An arginine stands out at this site on the UPF0033 domain-containing protein: it sits on a strand, where the starting antibody Fv meets it with a salt bridge, hydrogen bonds and an aromatic ring. All structures and binding outcomes here are computed predictions, not experimental measurements.

Target: MSQEQQMDETADRQLDITAETCPMTFVRTRLALDRMQPGEVLQVLMKGEEPRRNVPRTATEQGHTVLEMVELPEGLTRLRLRKGPA

Starting binder: VH: EVTLKESGPALVKPTQTLTLTCTFSGFSASASDFQVGWIRQPPGKALEWLANIFLNDFKAYNPSLKNRLTISKDTSKNQVVLTMTNMDPVDTATYYCARMMDGAFAVWGQGTMVTVSS VL: DIQMTQSPSSLSASVGDRVTITCLASEDVYSDLAWYQQKPGKAPKLLIYAASRLQSGVPSRFSGSGSGTDYTLTISSLQPEDFATYYCQQSSRDPLTFGGGTKVEIK

Structure prediction before any mutation:
């Protein structure tokens, strides 16, 4: 499966954390969101069950919104987040 | 064909807990893009979103009702369950479950009317 | 929370009329906007998603337009079966919120 099939081209910023483990999955996602403006969309590609559970939860706790979560082949997950107000 | 059907009690007394079940077919609770939500509508009034459940049990709740709501999924039964505590007559409404796709509720159940009354 | 204000709250029109219904969001919803039709005693039915995308099986007389905070549902030639209440809904940010509805009556 190509990278293009795994990423939504409508996102304002894309982040690949498939090579990361906790806590770097959380840290990199937070840093990406911190650089974004409210209303912008971050697409996160992640691998494994731990980030699939924890990245959307921590983003929501920080005031962001989960727009979409899609399971892809090979244990991948595509997550779309909308940056909440500061 | 995608279908959803709500089931639960038609009458609940104030302070009781409401449990509603959404049974669906035509898609799986394990679907890669799974997302089901609950929406209610008091008689003659507008629609109000209650909660969504995503793939792997990630959940989003209406913050105005968060302390009262629990949503869960039973993958083996293709069911989503909503529990709402401390029911009050103002919670009288038709309750719908619906499949969310592309940012919209694409397929709705027929709804179930819940009356909260002594 | 993003408030969705629909106008008008109700209208009467003749068969064949062009009808427009507006939805004003209190903040940019980035075209994450849907339109639903609801007939008395029935569940809502999705007409339009992503502001302008026609749902499968919906007649082409229905169309959606707009961006930012201002969105419009248009029925190009009103039919007797279009008697219903119409709702907009944003999915840009939780909590998901609906407009108050627009009741369309056929003269």
């Amino acid at each position: 499966m190509s990278q293009e099939q795994q990423m939504d081209e409508t996102a304002d910023r894309q982040l690949d954390i498939t090579a990361e483990t906790c806590p770097m999955t959380f840290v990199r996602t937070r840093l990406a969101l911190d650089r974004m403006q409210p209303g912008e969309v971050l697409q996160v590609l992640m691998k494994g069950e731990e980030p699939r559970r924890n990245v959307p939860r921590t983003a929501t706790e920080q005031g962001h919104t989960v727009l979409e979560m899609v399971e892809l082949p090979e244990g991948l997950t595509r997550l779309r987040l909308r940056k909440g107000p500061a | 064909e995608v279908t959803l059907k709500e089931s639960g009690p038609a009458l609940v007394k104030p302070t009781q807990t409401l449990t509603l079940t959404c049974t669906f077919s035509g898609f799986s609770a394990s679907a890669s893009d799974f997302q089901v939500g609950w929406i209610r509508q008091p008689p003659g009034k507008a629609l109000e979103w209650l909660a969504n459940i995503f793939l792997n049990d990630f959940k989003a709740y209406n913050p105005s009702l968060k302390n009262r709501l629990t949503i869960s999924k039973d993958t083996s039964k293709n069911q989503v369950v909503l529990t709402m505590t401390n029911m009050d007559p103002v919670d009288t409404a038709t309750y719908y479950c619906a499949r969310m796709m592309d940012g919209a509720f694409a397929v709705w159940g027929q709804g179930t009317m819940v009356t909260v009354s002594s | 929370d993003i408030q969705m204000t629909q106008s008008p709250s109700s209208l009467s029109a003749s068969v064949g009329d062009r009808v427009t219904i507006t939805c004003l969001a209190s903040e940019d919803v980035y075209s994450d906007l849907a339109w639903y039709q609801q007939k008395p005693g029935k569940a809502p039915k999705l007409l339009i998603y992503a502001a302008s995308r026609l749902q499968s099986g919906v007649p082409s007389r229905f169309s959606g337009s707009g961006s930012g905070t201002d969105y419009t549902l248009t029925i190009s030639s009103l039919q007797p079966e279009d008697f219903a209440t119409y709702y907009c809904q944003q999915s840009s940010r939780d909590p998901l919120t609906f407009g108050g509805g627009t009741k369309v009556e056929i003269k």

Binder residues carry H: (heavy chain) or L: (light chain), and target residues have no prefix. Numbering runs sequentially along each chain, not by an antibody scheme. Each mutant is compared with the reference, the best design so far.

## Mutant 1: L:Tyr30

What does leucine in place of L:Tyr30, in CDR-L1, do?

Result: Predicted affinity falls sharply. The tyrosine lies against Gly39 and Arg82, and its flat ring may suit that surface better than a branched chain. The mutant cannot be placed reliably on the target, so its contacts are unknown.

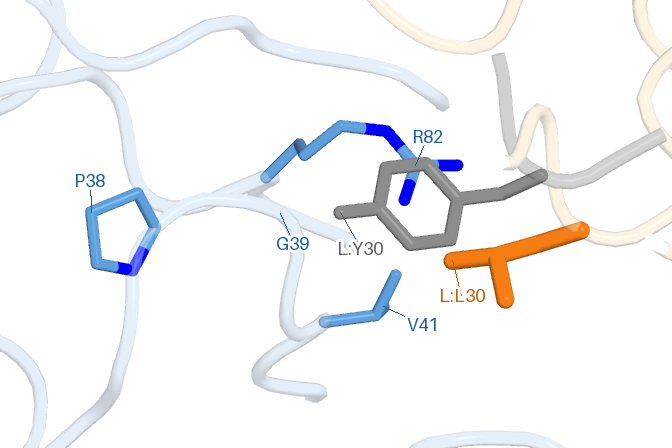
Leucine (orange) in place of L:Tyr30 (gray), with target residues Pro38, Gly39, Val41 and Arg82 (blue). Each close-up shows one of several predicted models, with close polar atoms joined by dashes; the discussion ignores those that don't recur across predictions.

## Mutant 2: H:Asn56 and L:Val29

What about serine in place of H:Asn56 (CDR-H2), together with proline in place of L:Val29 (CDR-L1)?

Result: The pair scores level with the reference. Serine loses the asparagine's hydrogen bond to Glu49 but stays against Arg52, and both it and H:Phe54 pick up Met69, perhaps in compensation. Neither residue at L:29 steadily touches the target.

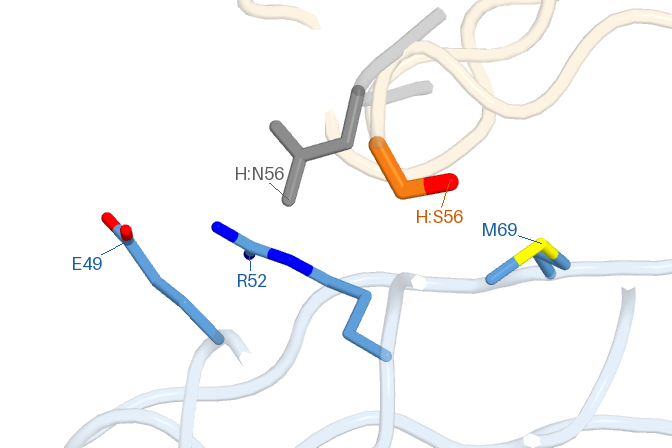
Serine in place of H:Asn56, with Glu49, Arg52 and Met69.

## Mutant 3: L:Arg93

How does phenylalanine in place of L:Arg93, in CDR-L3, fare?

Result: It is predicted to improve binding, and this mutant becomes the reference. The arginine rested only on Pro85, whereas the ring also covers Gly39 and Arg82. It plausibly fits better while removing a positive charge near Arg82. Elsewhere, H:Phe58 gains contact with Thr60 and H:Leu55 loses Glu71.

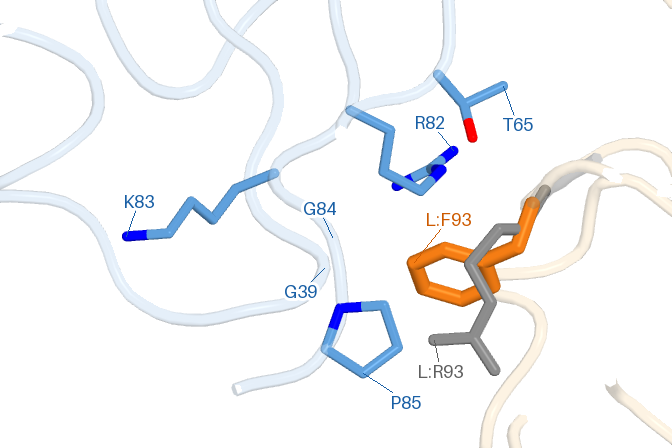
Phenylalanine in place of L:Arg93, with Gly39, Arg82 and Pro85.

## Mutant 4: L:Ser91

What follows from tryptophan in place of L:Ser91, in the same loop?

Result: The mutant scores far below the reference. The serine only grazes Leu67, and no dependable binding mode emerges with tryptophan. There is probably too little room for so large a side chain.

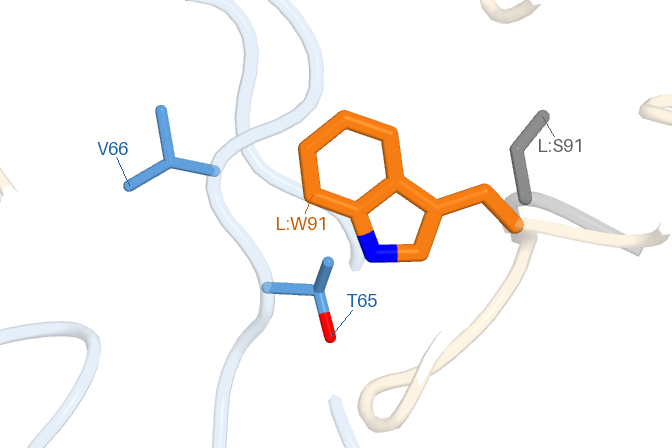
Tryptophan in place of L:Ser91, with Thr65 and Val66.

## Mutant 5: L:Ser92

And tryptophan in place of neighbouring L:Ser92?

Result: This is predicted to impair binding. Serine nestles against Arg82 and hydrogen-bonds to it through both backbone and side chain. With tryptophan the binder docks differently, the new residue making a backbone hydrogen bond to Gln43 and leaning on Leu45 and Arg78. The original arrangement seems to need a small polar residue.

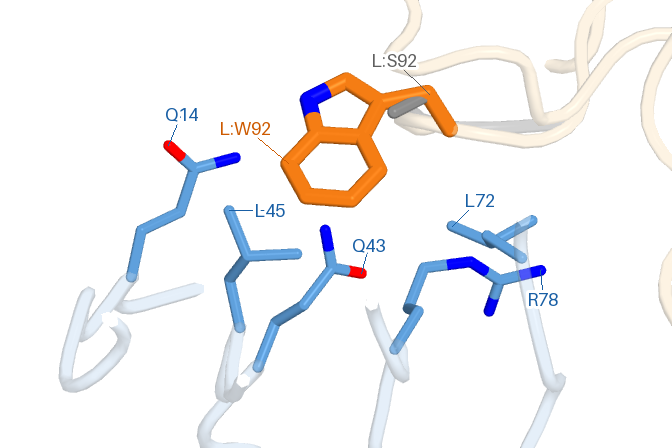
Tryptophan in place of L:Ser92, with Gln43, Leu45 and Arg78, the old binder overlaid on the new pose.

## Mutant 6: L:Phe93

What happens with valine in place of L:Phe93?

Result: Predicted affinity falls. Valine gives up Gly39, Arg82 and Pro85 and merely brushes Thr65, while H:Phe58 loses contact with Arg57 and Thr60. Being uncharged and hydrophobic is apparently not enough at L:93 without the ring's reach.

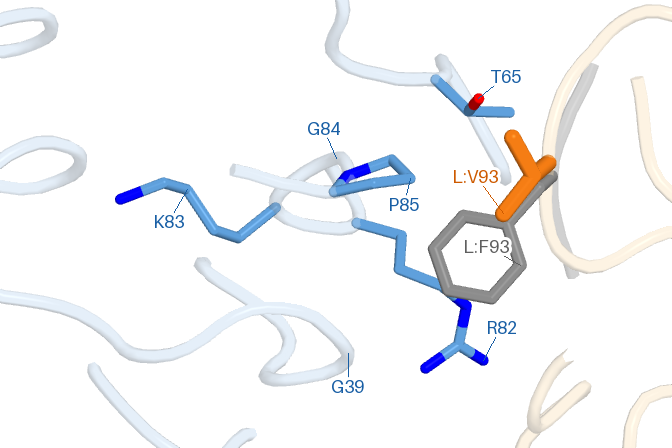
Valine in place of L:Phe93, with Gly39, Thr65, Arg82 and Pro85.

## Mutant 7: L:Ser31

How does asparagine in place of L:Ser31, in CDR-L1, compare?

Result: Predicted binding is essentially unchanged. Neither side chain holds a lasting contact with the target, and although H:Leu55 regains Glu71, no benefit shows.

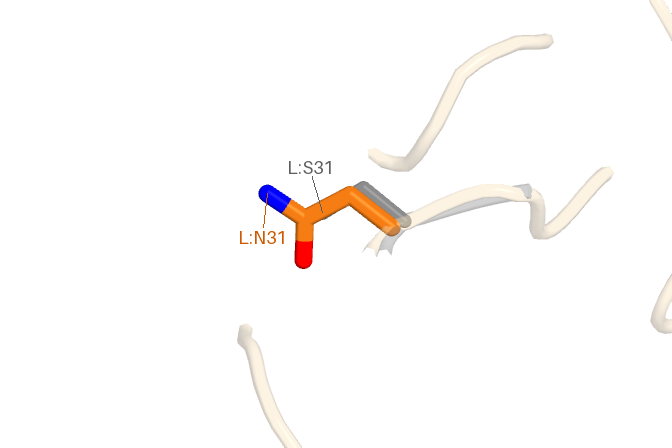
Asparagine in place of L:Ser31, with no target residue near enough to draw.

## Mutant 8: L:Arg53

What does lysine in place of L:Arg53, in CDR-L2, bring?

Result: The mutation is predicted to be tolerated, without gain. Lysine keeps the charge but loses the arginine's salt bridge to Glu4, suggesting that this bridge contributes little.

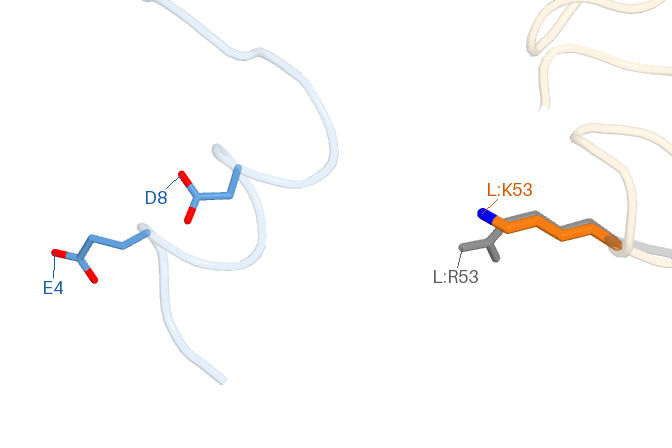
Lysine in place of L:Arg53, with Glu4 and Asp8.

## Mutant 9: L:Tyr30

What about phenylalanine in place of L:Tyr30?

Result: It scores about the same as the reference. Phenylalanine covers Gly39 and Arg82 as tyrosine does. Taken with the leucine mutant, this suggests that the ring matters and the hydroxyl is dispensable.

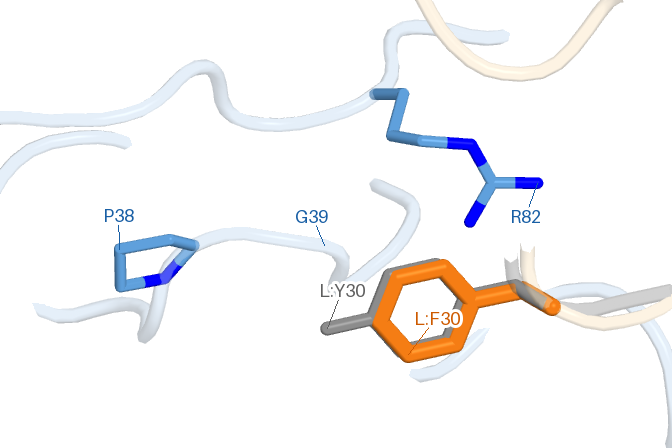
Phenylalanine in place of L:Tyr30, with Pro38, Gly39 and Arg82.

## Mutant 10: H:Asn56

How does phenylalanine in place of H:Asn56 fare?

Result: Predicted affinity rises, and the mutation joins L:Phe93 in the reference. In the previous reference, the asparagine touched only Arg52. The ring adds Met69, Glu71 and Thr77, probably burying surface that asparagine and serine are too small to span. Next door, H:Leu55 gains Glu71 but lets go of Arg52, Met69 and Val70.

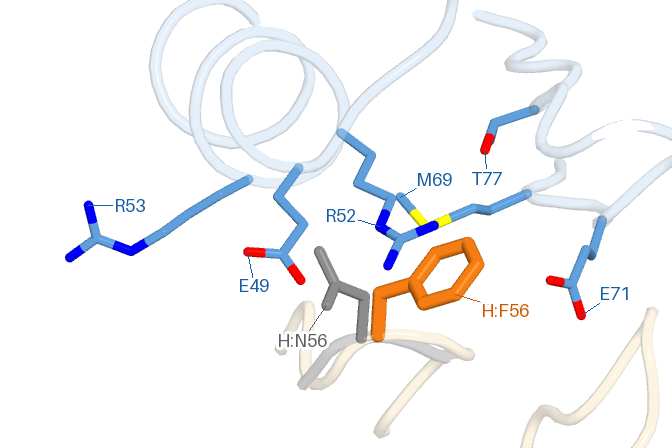
Phenylalanine in place of H:Asn56, with Arg52, Met69, Glu71 and Thr77.

## Mutant 11: H:Phe58

What comes of tryptophan in place of H:Phe58, also in CDR-H2?

Result: The change is predicted to be damaging. Tryptophan keeps the phenylalanine's contacts with Pro56, Thr60, Val66 and Met69 and even adds Arg57, so the contacts do not explain the loss.

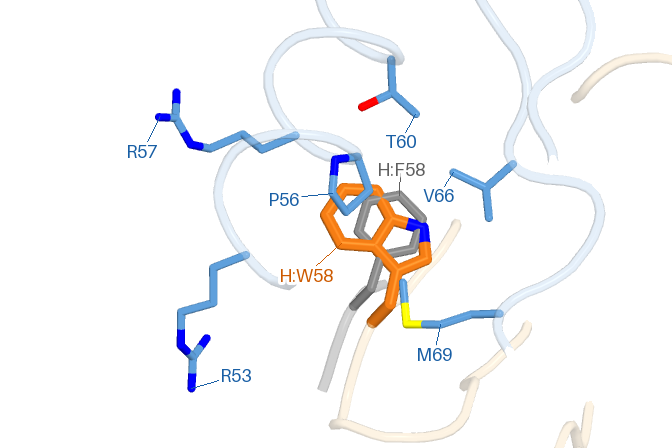
Tryptophan in place of H:Phe58, with Pro56, Arg57, Thr60, Val66 and Met69.

## Mutant 12: H:Gln35

What is the effect of asparagine in place of H:Gln35, in CDR-H1?

Result: Predicted affinity holds steady. Glutamine just reaches Leu67 and the shorter amide falls short of it, but so faint a contact probably offers little to lose.

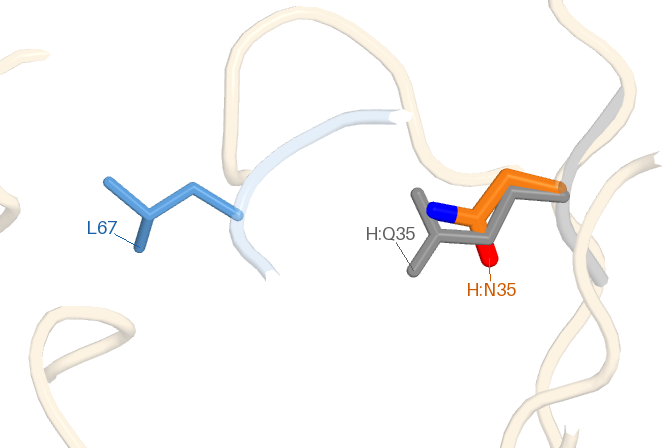
Asparagine in place of H:Gln35, with Leu67.

## Mutant 13: H:Phe58 and H:Gly103

What happens with glutamine in place of H:Phe58, plus leucine in place of H:Gly103 in CDR-H3?

Result: The mutant scores above the reference, and both mutations are carried forward. Glutamine still lies against Pro56, Val66 and Met69, and its amide hydrogen-bonds to Thr60 and the backbone of Arg57 on the target's helix, which phenylalanine cannot do. Leucine makes a hydrophobic contact with Leu67, where glycine had no steady partner.

Elsewhere, H:Leu55 recovers Val70, H:Phe56 gains a backbone hydrogen bond to Arg53, and L:Tyr30 loses a hydrogen bond to the backbone of Pro38. Neither mutation is tried alone, so the credit cannot be divided.

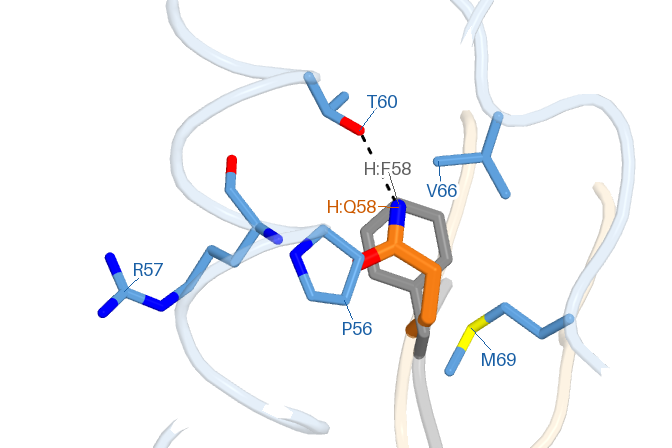
Glutamine in place of H:Phe58, with Pro56, Arg57, Thr60, Val66 and Met69.

## Mutant 14: L:Tyr49

How does proline in place of L:Tyr49, in the framework, compare?

Result: It is predicted to be neutral. Neither residue consistently touches the target. Proline can disturb a fold, however, and this outcome does not establish that the antibody stays stable.

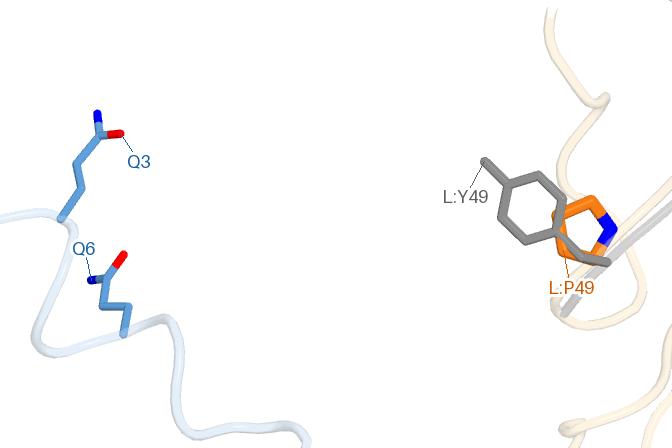
Proline in place of L:Tyr49, with Gln3 and Gln6.

## Mutant 15: H:Ser32

What does threonine in place of H:Ser32, in CDR-H1, do?

Result: The mutant scores on a par with the reference. Both residues sit against Glu71 and form a backbone-to-backbone hydrogen bond with it, which an extra methyl group need not disturb.

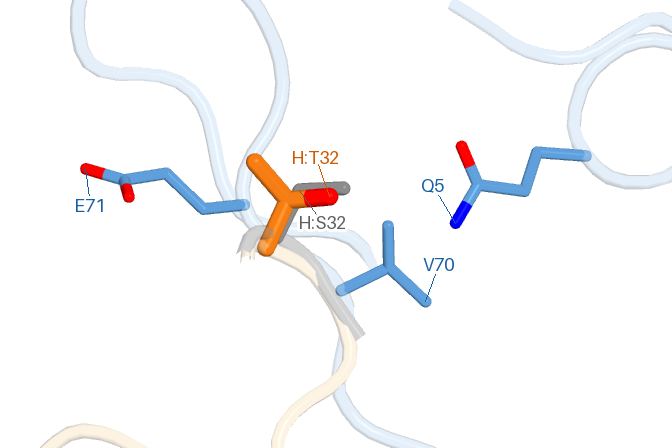
Threonine in place of H:Ser32, with Gln5, Val70 and Glu71.

The best design overall is mutant 13, which carries L:Phe93, H:Phe56, H:Gln58 and H:Leu103. Its interface is confidently modelled, and its predicted binding is far better than that of the start.

Final binder: VH: EVTLKESGPALVKPTQTLTLTCTFSGFSASASDFQVGWIRQPPGKALEWLANIFLFDQKAYNPSLKNRLTISKDTSKNQVVLTMTNMDPVDTATYYCARMMDLAFAVWGQGTMVTVSS VL: DIQMTQSPSSLSASVGDRVTITCLASEDVYSDLAWYQQKPGKAPKLLIYAASRLQSGVPSRFSGSGSGTDYTLTISSLQPEDFATYYCQQSSFDPLTFGGGTKVEIK

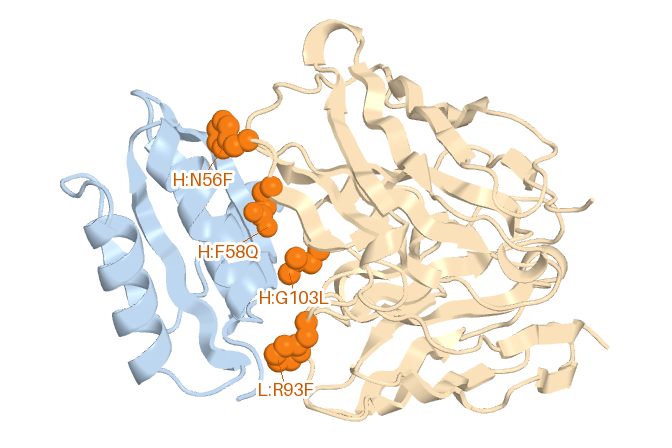
The final complex, with the target pale blue, the binder pale orange and side chains that differ from the start as orange spheres.

Against this target, the predictions favor aromatic rings at L:30 and L:93, lying over Gly39 and Arg82. The best design also holds Arg82 with a salt bridge from L:Asp32 and hydrogen bonds from small, polar L:Ser92, and keeps backbone hydrogen bonds from L:Asp94 to Thr65 and from H:Ser32 to Glu71.

On the heavy chain, they favor a ring at H:56 spanning Arg52, Met69, Glu71 and Thr77, beside hydrophobic H:Phe54 and H:Leu55. They also favor, as a pair, glutamine at H:58 bonding to the helix and leucine at H:103 against Leu67. They argue against tryptophan at L:91, L:92 or H:58, and against trading the rings at L:30 and L:93 for branched aliphatic side chains.